Scientist: The target is a phosphoesterase, with this sequence: MNLPLKIGILSDTHGFIHPHIVSLFSQCDIVVHAGDIVDEKTLSVLTPKQKLVAVQGNNDSHLVQLKTTELLDLPGGTLVVNHGHMYGQRHPSHSSLREAHPNAKMIVYGHTHKQLIEQDTSPWVVNPGAAGSTRNHGSSKCLLLTIKSAQNWHIEPYNFNEL

The starting minibinder is: MELIVEKTIPVEVKVKGKIKERLIFVGKLKIGEKEIPLVMLANKNGNPLYMKVAEKEEREEAIKELIEFYEKYN

Structure prediction before any mutation:
Amino acid sequence: MNLPLKIGILSDTHGFIHPHIVSLFSQCDIVVHAGDIVDEKTLSVLTPKQKLVAVQGNNDSHLVQLKTTELLDLPGGTLVVNHGHMYGQRHPSHSSLREAHPNAKMIVYGHTHKQLIEQDTSPWVVNPGAAGSTRNHGSSKCLLLTIKSAQNWHIEPYNFNEL
Amino acid sequence: MELIVEKTIPVEVKVKGKIKERLIFVGKLKIGEKEIPLVMLANKNGNPLYMKVAEKEEREEAIKELIEFYEKYN
Repeated sequence: MNLPLKIGILSDTHGFIHPHIVSLFSQCDIVVHAGDIVDEKTLSVLTPKQKLVAVQGNNDSHLVQLKTTELLDLPGGTLVVNHGHMYGQRHPSHSSLREAHPNAKMIVYGHTHKQLIEQDTSPWVVNPGAAGSTRNHGSSKCLLLTIKSAQNWHIEPYNFNEL
Repeated sequence: MELIVEKTIPVEVKVKGKIKERLIFVGKLKIGEKEIPLVMLANKNGNPLYMKVAEKEEREEAIKELIEFYEKYN
């Protein structure tokens, strides 16, 4: 993989997506969808240069081809993707996620529609928020991960407000 | 990438108990050689809010779902 590596991270599209996320992620090498896709046709507008990775959310049992957990081996460590719905209905336990994947560098989950970046404890735990759901109060959210080296991972939150 | 608009449909939506004007764009998203049919909700100034992938035969239902989604959560 050539560096810097750009990884677009989104979740909870529920069949709808903000066009600015589509445009931003077309410049990424990898896109990670943390689940609750609902309508798989939405994945067709996500066009990373190298790879699209998606997992099932709690509303995706019909997408039988998707796993519940995916692992990406990246420069500097493993990125784990799991929607998180099996670790609590409203607020997945970050300690439970970390216990399930103790050797990961970063764990990506979704489900709560709440964007967060927690890097104080290893593994890191992040949630991109919702790219399509209005539980974000009308604002679509995602994360951009830039890997400049094995020791330099940078995470930027994005928020696309109504104009 | 490029949005190709085939039709624009002015619609009314109910937001916080008030009727507001919005636009539906019907068309396709061109990504390289791929063309992906979709519908898009935009504000009255044409700024995009949400889009949904929909084949031509799905467009009427997709517009309904997009408006219902927007009204429910805004």

Colleague: All structures and effects here are computed, drawn from comparing predicted interfaces, and none is measured.

Scientist: What happens if the binder's Asn43 changes to Tyr? It sits in a loop and just grazes the target's Leu163.

Colleague: Predicted affinity holds about level. The ring rests against Leu163, but the binder's Leu49 and Tyr70 lose their contacts with the target's Glu162, so gain and loss may cancel. The starting design remains the parent sequence.

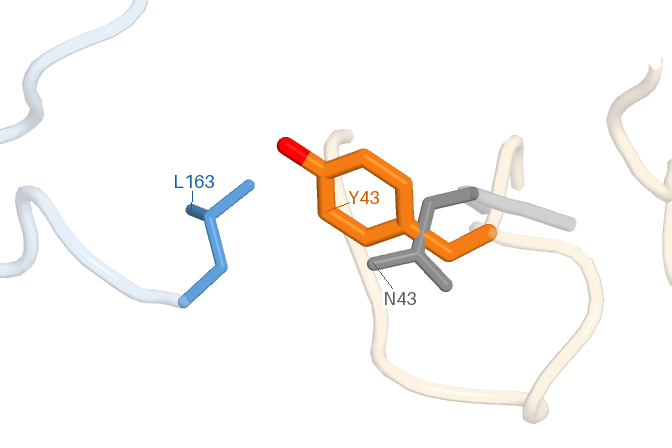
Asn43 to Tyr beside Leu163, with the old side chain gray, the new one orange and target residues blue. Each close-up shows one of several predicted models, with close polar atoms joined by dashes; some don't hold up in repeat predictions, and the text doesn't count them.

Scientist: How about Tyr50 to Arg with Tyr73 to Glu? Tyr50, in the binder's fifth strand, lies against the target's Gly132, and Tyr73, in the helix, against its Thr134.

Colleague: Predicted affinity rises, and both changes enter the parent sequence. Arg50 touches the target's Ile17, hydrogen-bonds to the Gly132 backbone and forms a salt bridge with Glu162. Glu73 hydrogen-bonds to Ser133, Thr134 and the backbone of Thr134 and Arg135. Charged side chains seem to use this loop's polar groups better than the rings do, though the credit can't be divided.

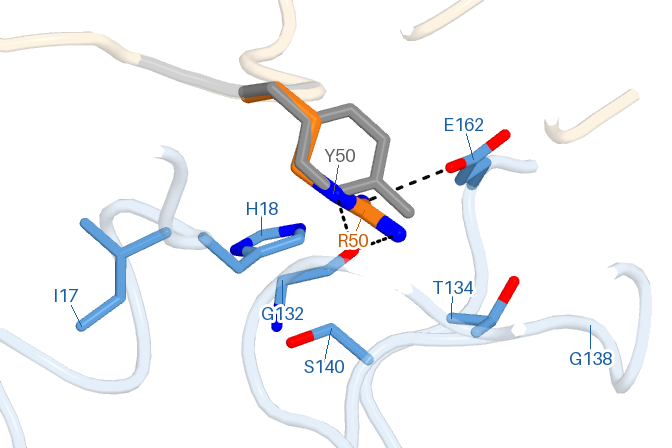
Tyr50 to Arg, with target residues including Ile17, Gly132 and Glu162.

Scientist: Next, Lys34 to Glu with Met51 to Leu. Lys34 hydrogen-bonds to the backbone of the target's Ser44. Met51 makes a backbone-to-backbone hydrogen bond with the target's Ile17 and nestles among Ile17, Pro19, Val22 and Val45.

Colleague: Predicted affinity falls sharply, and the binder has no reliable placement. Glutamate cannot donate a hydrogen bond as lysine does, and branched leucine may fit the hydrophobic patch less well than flexible methionine. Either could be responsible.

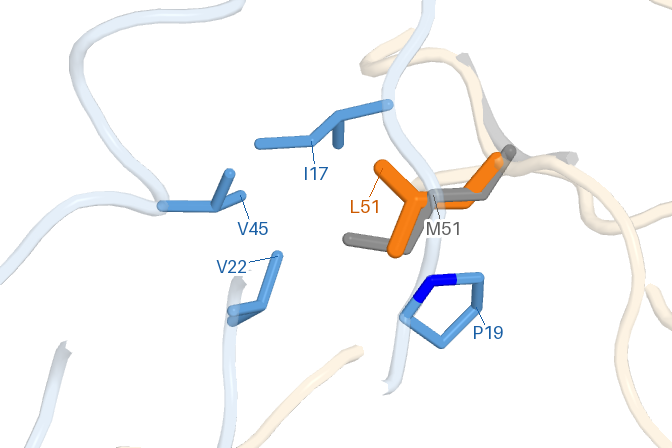
Met51 to Leu among the target's Ile17, Pro19, Val22 and Val45.

Scientist: What about Glu73 to Thr? The glutamate is bonded to the target loop from Ser133 to Arg135.

Colleague: That lowers predicted affinity. Thr73 merely touches Thr134, and the binder's Arg50 also loses its bond to the Gly132 backbone. Threonine is polar, but probably too short to replace a carboxylate that accepts hydrogen bonds along the loop. Glu73 stays.

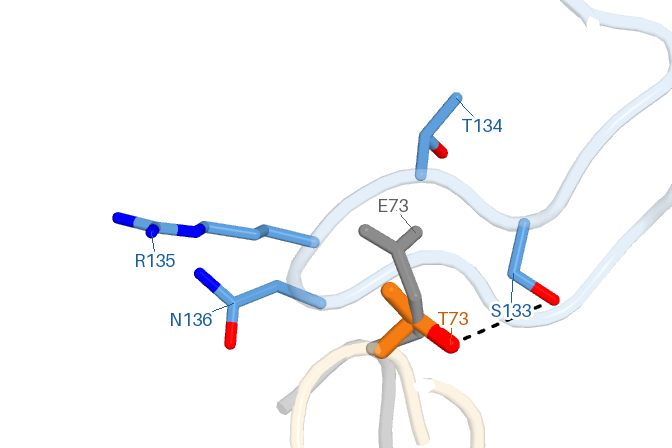
Glu73 to Thr beside the target's Ser133, Thr134, Arg135 and Asn136.

Scientist: Take Ile31 to Asp with Glu58 to Met. Ile31, in the third strand, contacts the target's Val45 and Thr47, while Glu58, in the helix, forms a salt bridge with its Lys41.

Colleague: The fall in predicted affinity is large, and how this mutant docks is uncertain. One change puts a charge against a nonpolar surface, and the other removes the charge that pairs with Lys41. Both are plausible costs, and they aren't separated here.

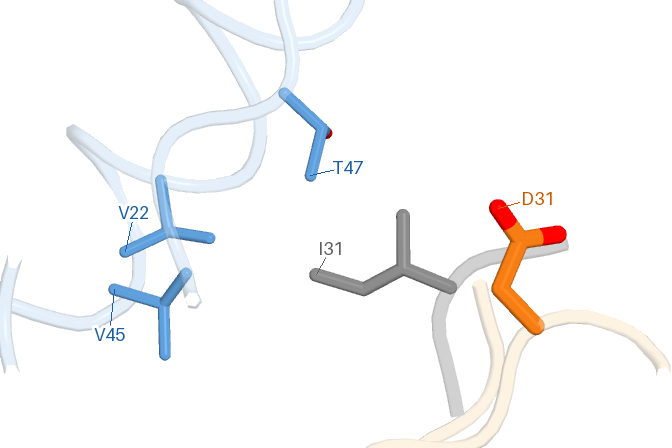
Ile31 to Asp, overlaid on the parent's pose, near the target's Val22, Val45 and Thr47.

Scientist: And Met51 to Phe alone, where the methionine meets the target's Ile17, Pro19, Val22 and Val45?

Colleague: Predicted affinity drops steeply, with no trustworthy binding mode. This time position 51 alone is responsible. Being hydrophobic is apparently not enough: a rigid ring may crowd a space that a slender chain can fill, and could disturb the backbone bond to Ile17.

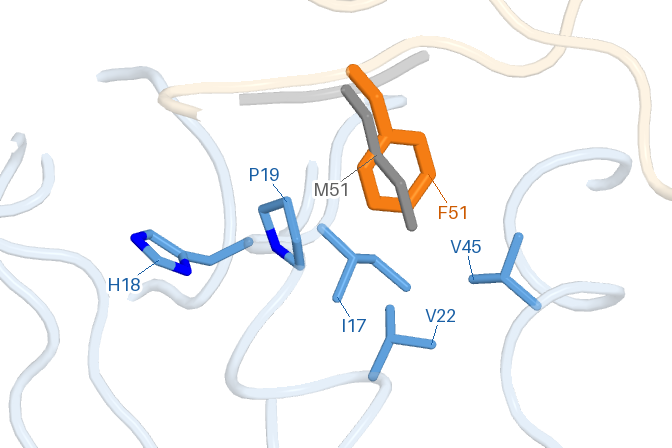
Met51 to Phe, with the target's Ile17, His18, Pro19, Val22 and Val45.

Scientist: Suppose Pro48 changes to Thr and Lys72 to Glu. Pro48, in a binder loop, lies against the target's Pro19. Lys72, in the helix, has no lasting contact with the target.

Colleague: This mutant has much lower predicted affinity and no dependable placement. Proline may both cover Pro19 and stiffen the loop leading into the strand that carries Arg50 and Met51. That makes it the likelier cause, but the charge reversal could contribute.

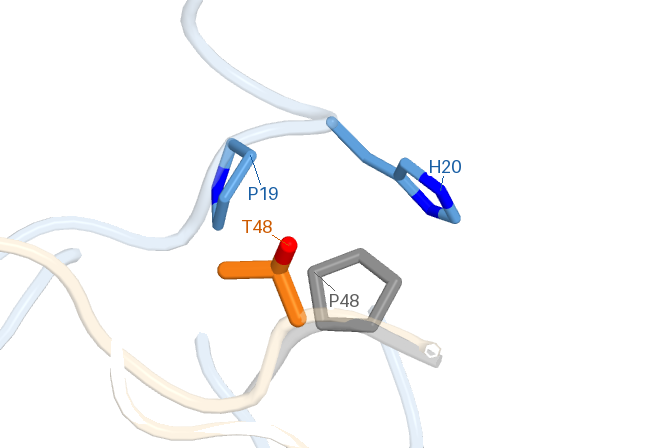
Pro48 to Thr, overlaid on the parent's pose, beside the target's Pro19 and His20.

Scientist: What does Glu33 to Asp do? That loop residue makes no consistent contact with the target.

Colleague: Predicted affinity is essentially unchanged. Aspartate keeps the charge and also stays off the target, so the shorter chain probably matters little. The parent sequence keeps Glu33.

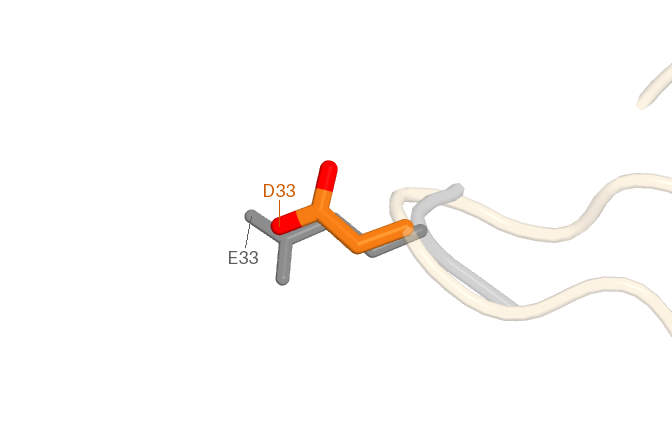
Glu33 to Asp, with no target residue near enough to show.

Scientist: Now Phe69 to Met. This helix residue sits against the target's Phe16, Gly132 and Ser133.

Colleague: There is a large fall in predicted affinity, and the arrangement of the complex becomes uncertain. A broad, flat ring can meet Phe16 and lie along the neighboring loop at once. Methionine is nonpolar too, but likely lacks the shape for that.

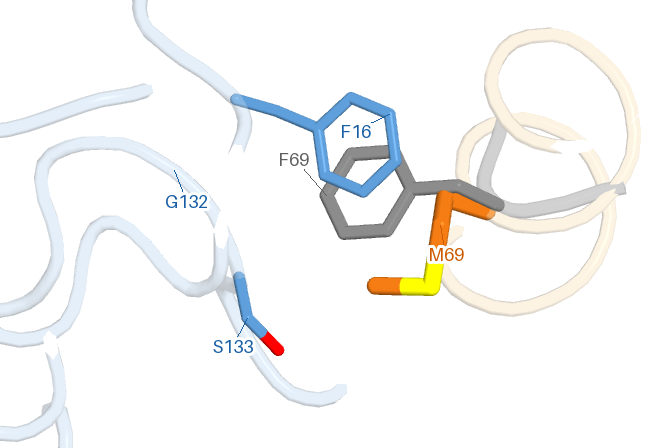
Phe69 to Met, overlaid on the parent's pose, with the target's Phe16, Gly132 and Ser133.

Scientist: How does Met40 to Phe fare? The methionine, in the fourth strand, touches the target's Pro19.

Colleague: Predicted affinity goes down. The binder adopts a different pose, in which Phe40 meets the target's Phe16 instead. The bulkier ring may not fit the original arrangement, and the aromatic contact it finds doesn't appear to compensate.

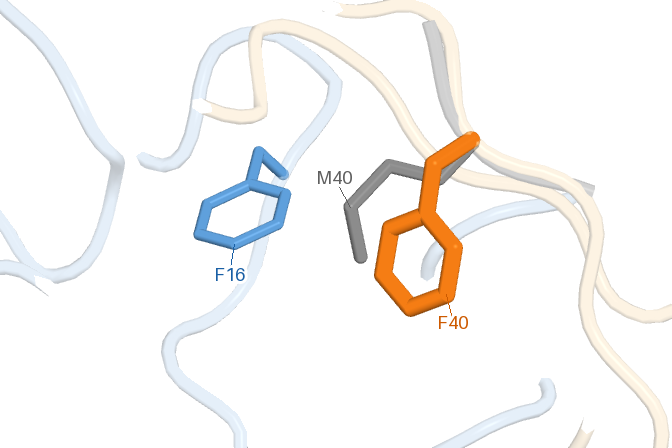
Met40 to Phe beside the target's Phe16, with the earlier binder overlaid on the new pose.

Scientist: Consider Ile31 to Tyr with Met40 to Gln. The old residues contact the target at Val45 and Thr47, and at Pro19, respectively.

Colleague: Together they cut predicted affinity severely and leave the docking unresolved. Tyrosine may be too bulky beside Val45, while glutamine brings a polar amide to a nonpolar contact. Neither can be singled out.

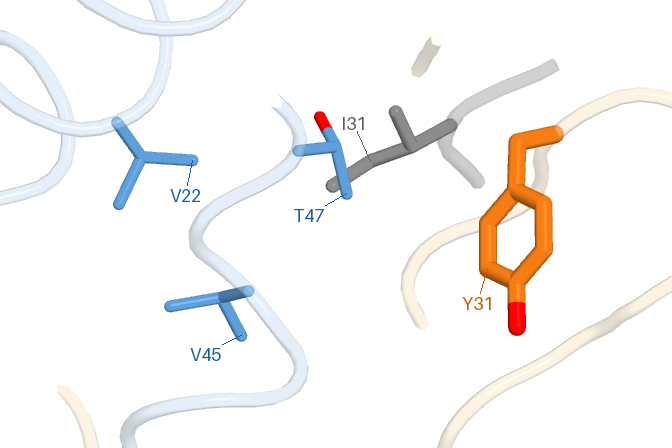
Ile31 to Tyr, overlaid on the parent's pose, near the target's Val22, Val45 and Thr47.

Scientist: What about Ile36 to Phe? It sits in the fourth strand, against the target's Ser44 and Val45.

Colleague: Predicted affinity falls a long way, with no convincing placement for the binder. Isoleucine is compact and well suited to a strand, and there may be no room for a ring between that strand and the target's helix.

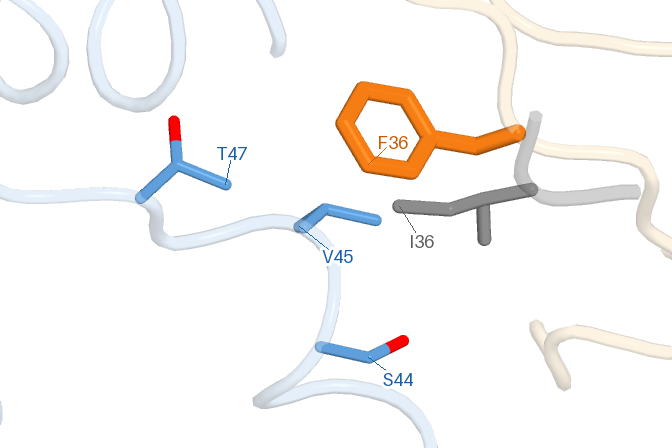
Ile36 to Phe, with the target's Ser44, Val45 and Thr47.

Scientist: Back at the binder residue facing the target's Phe16, Gly132 and Ser133, what does Phe69 to Asn do?

Colleague: It brings a steep fall in predicted affinity, and the complex can't be modelled reliably. Asparagine is small and polar, with little surface to offer Phe16. Taken with the methionine result, this suggests that the site favors the aromatic ring itself.

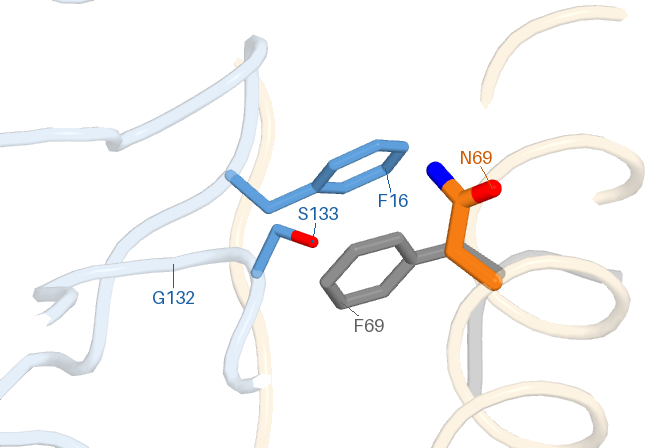
Phe69 to Asn, overlaid on the parent's pose, with the target's Phe16, Gly132 and Ser133.

Scientist: And Lys72 to Met, where the lysine stays clear of the target?

Colleague: Predicted affinity hardly moves, so the change isn't kept. Met72 also stays clear, although the binder's Asn43 gains a hydrogen bond to the backbone of the target's Leu163. The positive charge seems dispensable, which points further toward Pro48 in the earlier pair, without clearing a negative charge here.

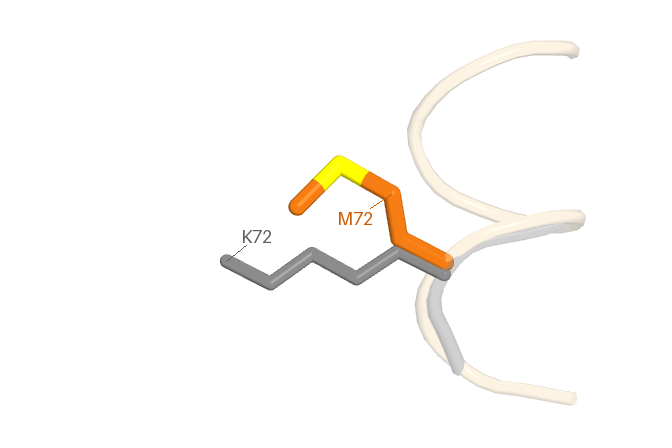
Lys72 to Met, with no target residue close enough to show.

Scientist: What happens with Leu29 to Ala? The leucine reaches from the third strand to the target's Val45.

Colleague: Predicted affinity falls. Ala29 no longer holds a contact with the target. Its methyl group is presumably too short to reach Val45, leaving that hydrophobic surface less well covered.

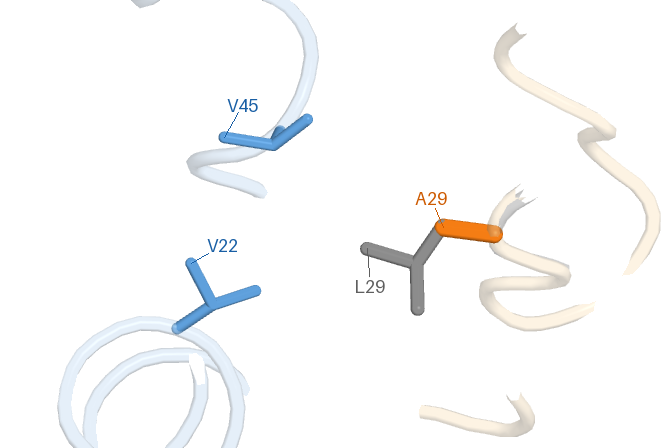
Leu29 to Ala near the target's Val22 and Val45.

Scientist: Take Leu66 to Val with Tyr70 to Asn, both in the helix. Leu66 leans on the target's Phe16, while Tyr70 only brushes its Glu162 in the parent sequence.

Colleague: Predicted affinity is far lower, and the binder's position is in doubt. Valine may fall short of Phe16, and both new residues are relatively poor helix formers. The loss can't be assigned to just one.

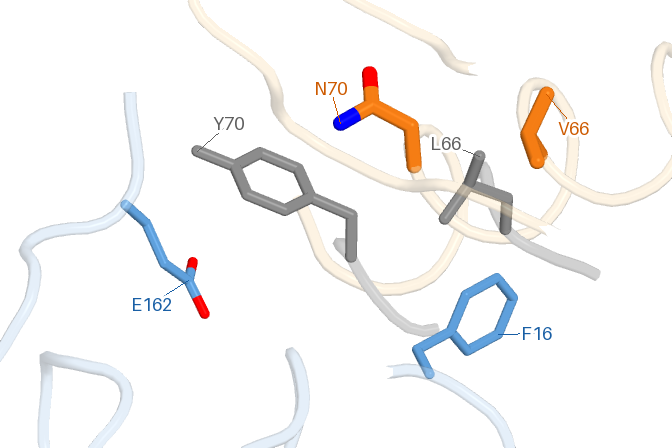
Leu66 to Val and Tyr70 to Asn, with the target's Phe16 and Glu162.

Scientist: What about Tyr70 to Val by itself, replacing that faint contact with the target's Glu162?

Colleague: Predicted affinity rises, and Val70 joins the parent sequence. The valine only grazes the target's Leu163, but the binder's Arg50, Phe69 and Glu73 now all contact that residue, while Arg50 gives up its salt bridge to Glu162. Removing the large ring may let the end of the target chain settle against the binder. It also suggests that simply losing the tyrosine doesn't explain the previous mutant.

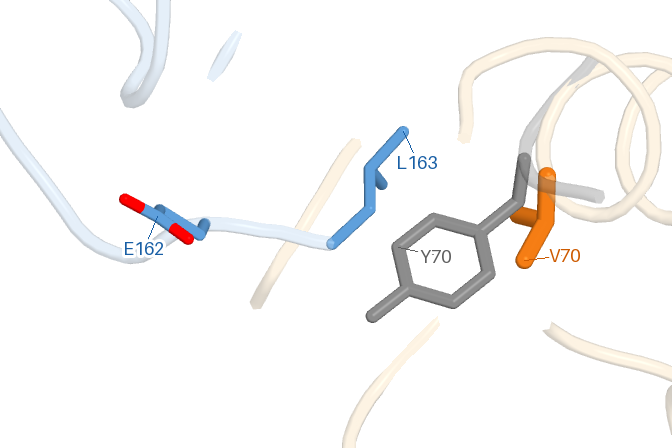
Tyr70 to Val beside the target's Glu162 and Leu163.

Scientist: How about Arg59 to Gln? It is a helix residue with no persistent contact with the target.

Colleague: That raises predicted affinity, and Gln59 is carried forward. It stays off the target just as arginine does, so the contacts don't explain the gain.

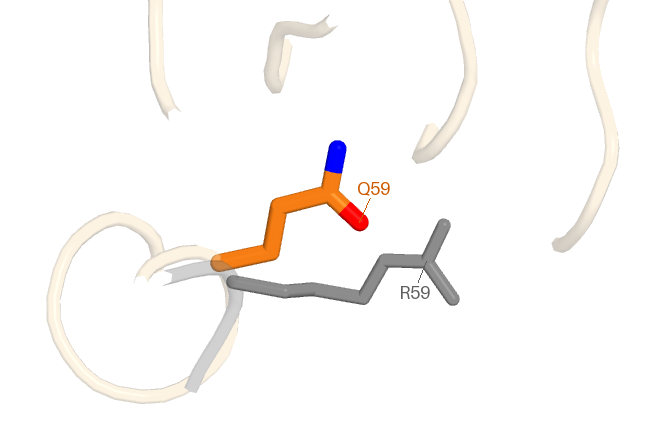
Arg59 to Gln, with no target residue within drawing range.

Scientist: And Ile31 to Leu with Glu35 to Ile? In the present parent sequence, Ile31 touches the target's Thr47, and Glu35, in the fourth strand, makes no regular contact.

Colleague: Predicted affinity goes up, and both are kept. Leu31 meets the target's Val22 and Val45, while Ile35 remains away from the interface. The binder's Met1 also gains a contact with Pro19, and its Arg22 a hydrogen bond to the Leu163 backbone. Leucine may reach the hydrophobic patch without aspartate's charge or tyrosine's bulk, and isoleucine may steady the strand, but their separate effects are unknown.

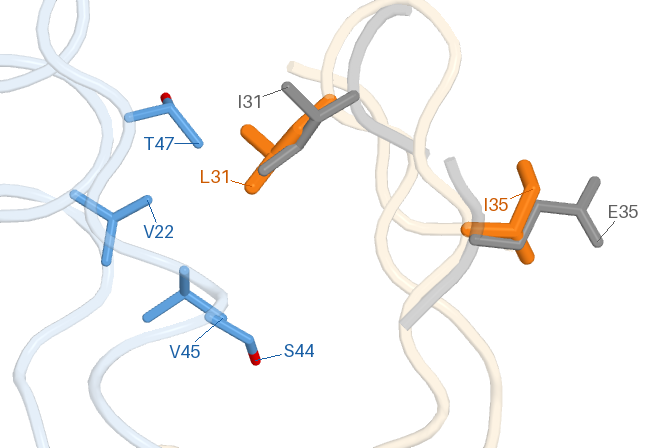
Ile31 to Leu and Glu35 to Ile, with the target's Val22, Ser44, Val45 and Thr47.

Scientist: Which design comes out best overall?

Colleague: That last mutant, which carries Ile31 to Leu, Glu35 to Ile, Tyr50 to Arg, Arg59 to Gln, Tyr70 to Val and Tyr73 to Glu. Its predicted affinity is far above the starting design's, and its interface is modelled with confidence. The sequence is: MELIVEKTIPVEVKVKGKIKERLIFVGKLKLGEKIIPLVMLANKNGNPLRMKVAEKEEQEEAIKELIEFVEKEN

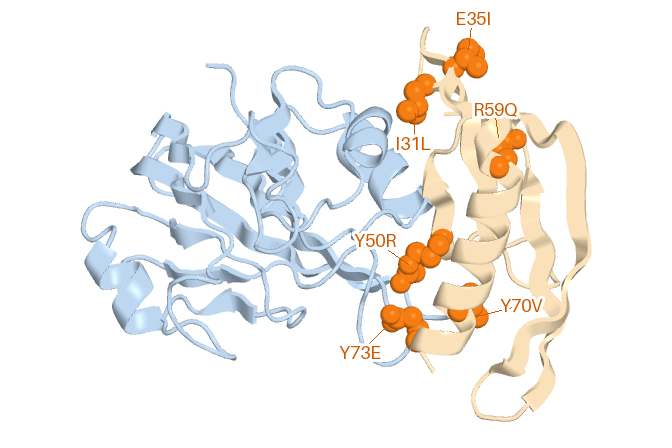
The final complex, with the target pale blue, the binder pale orange and the side chains that differ from the start as orange spheres.

Scientist: So what does this target want from a binder?

Colleague: The predictions favor closely fitted nonpolar side chains over the target's Ile17, Pro19, Val22 and Val45. The binder's Met51 covers that patch and bonds to Ile17 through its backbone, with Leu29, Leu31, Ile36, Met40 and Pro48 around it. The target's Phe16 is best served by an aromatic ring at binder position 69, with Leu66 alongside.

At the target loop starting at Gly132, the predictions favor long, charged side chains that reach the backbone, as the binder's Arg50 and Glu73 do. A small residue such as valine at binder position 70 seems to leave room for the target's Leu163. The final design also keeps its Lys52 paired with the target's Asp39 and its Lys34 bonded to the Ser44 backbone, though neither is tested alone.

They argue against phenylalanine at binder positions 36, 40 and 51, against shortening Leu29 or Glu73, and against giving up the ring of Phe69. Charged or polar residues on the hydrophobic patch also look unfavorable, although that evidence comes only from paired changes.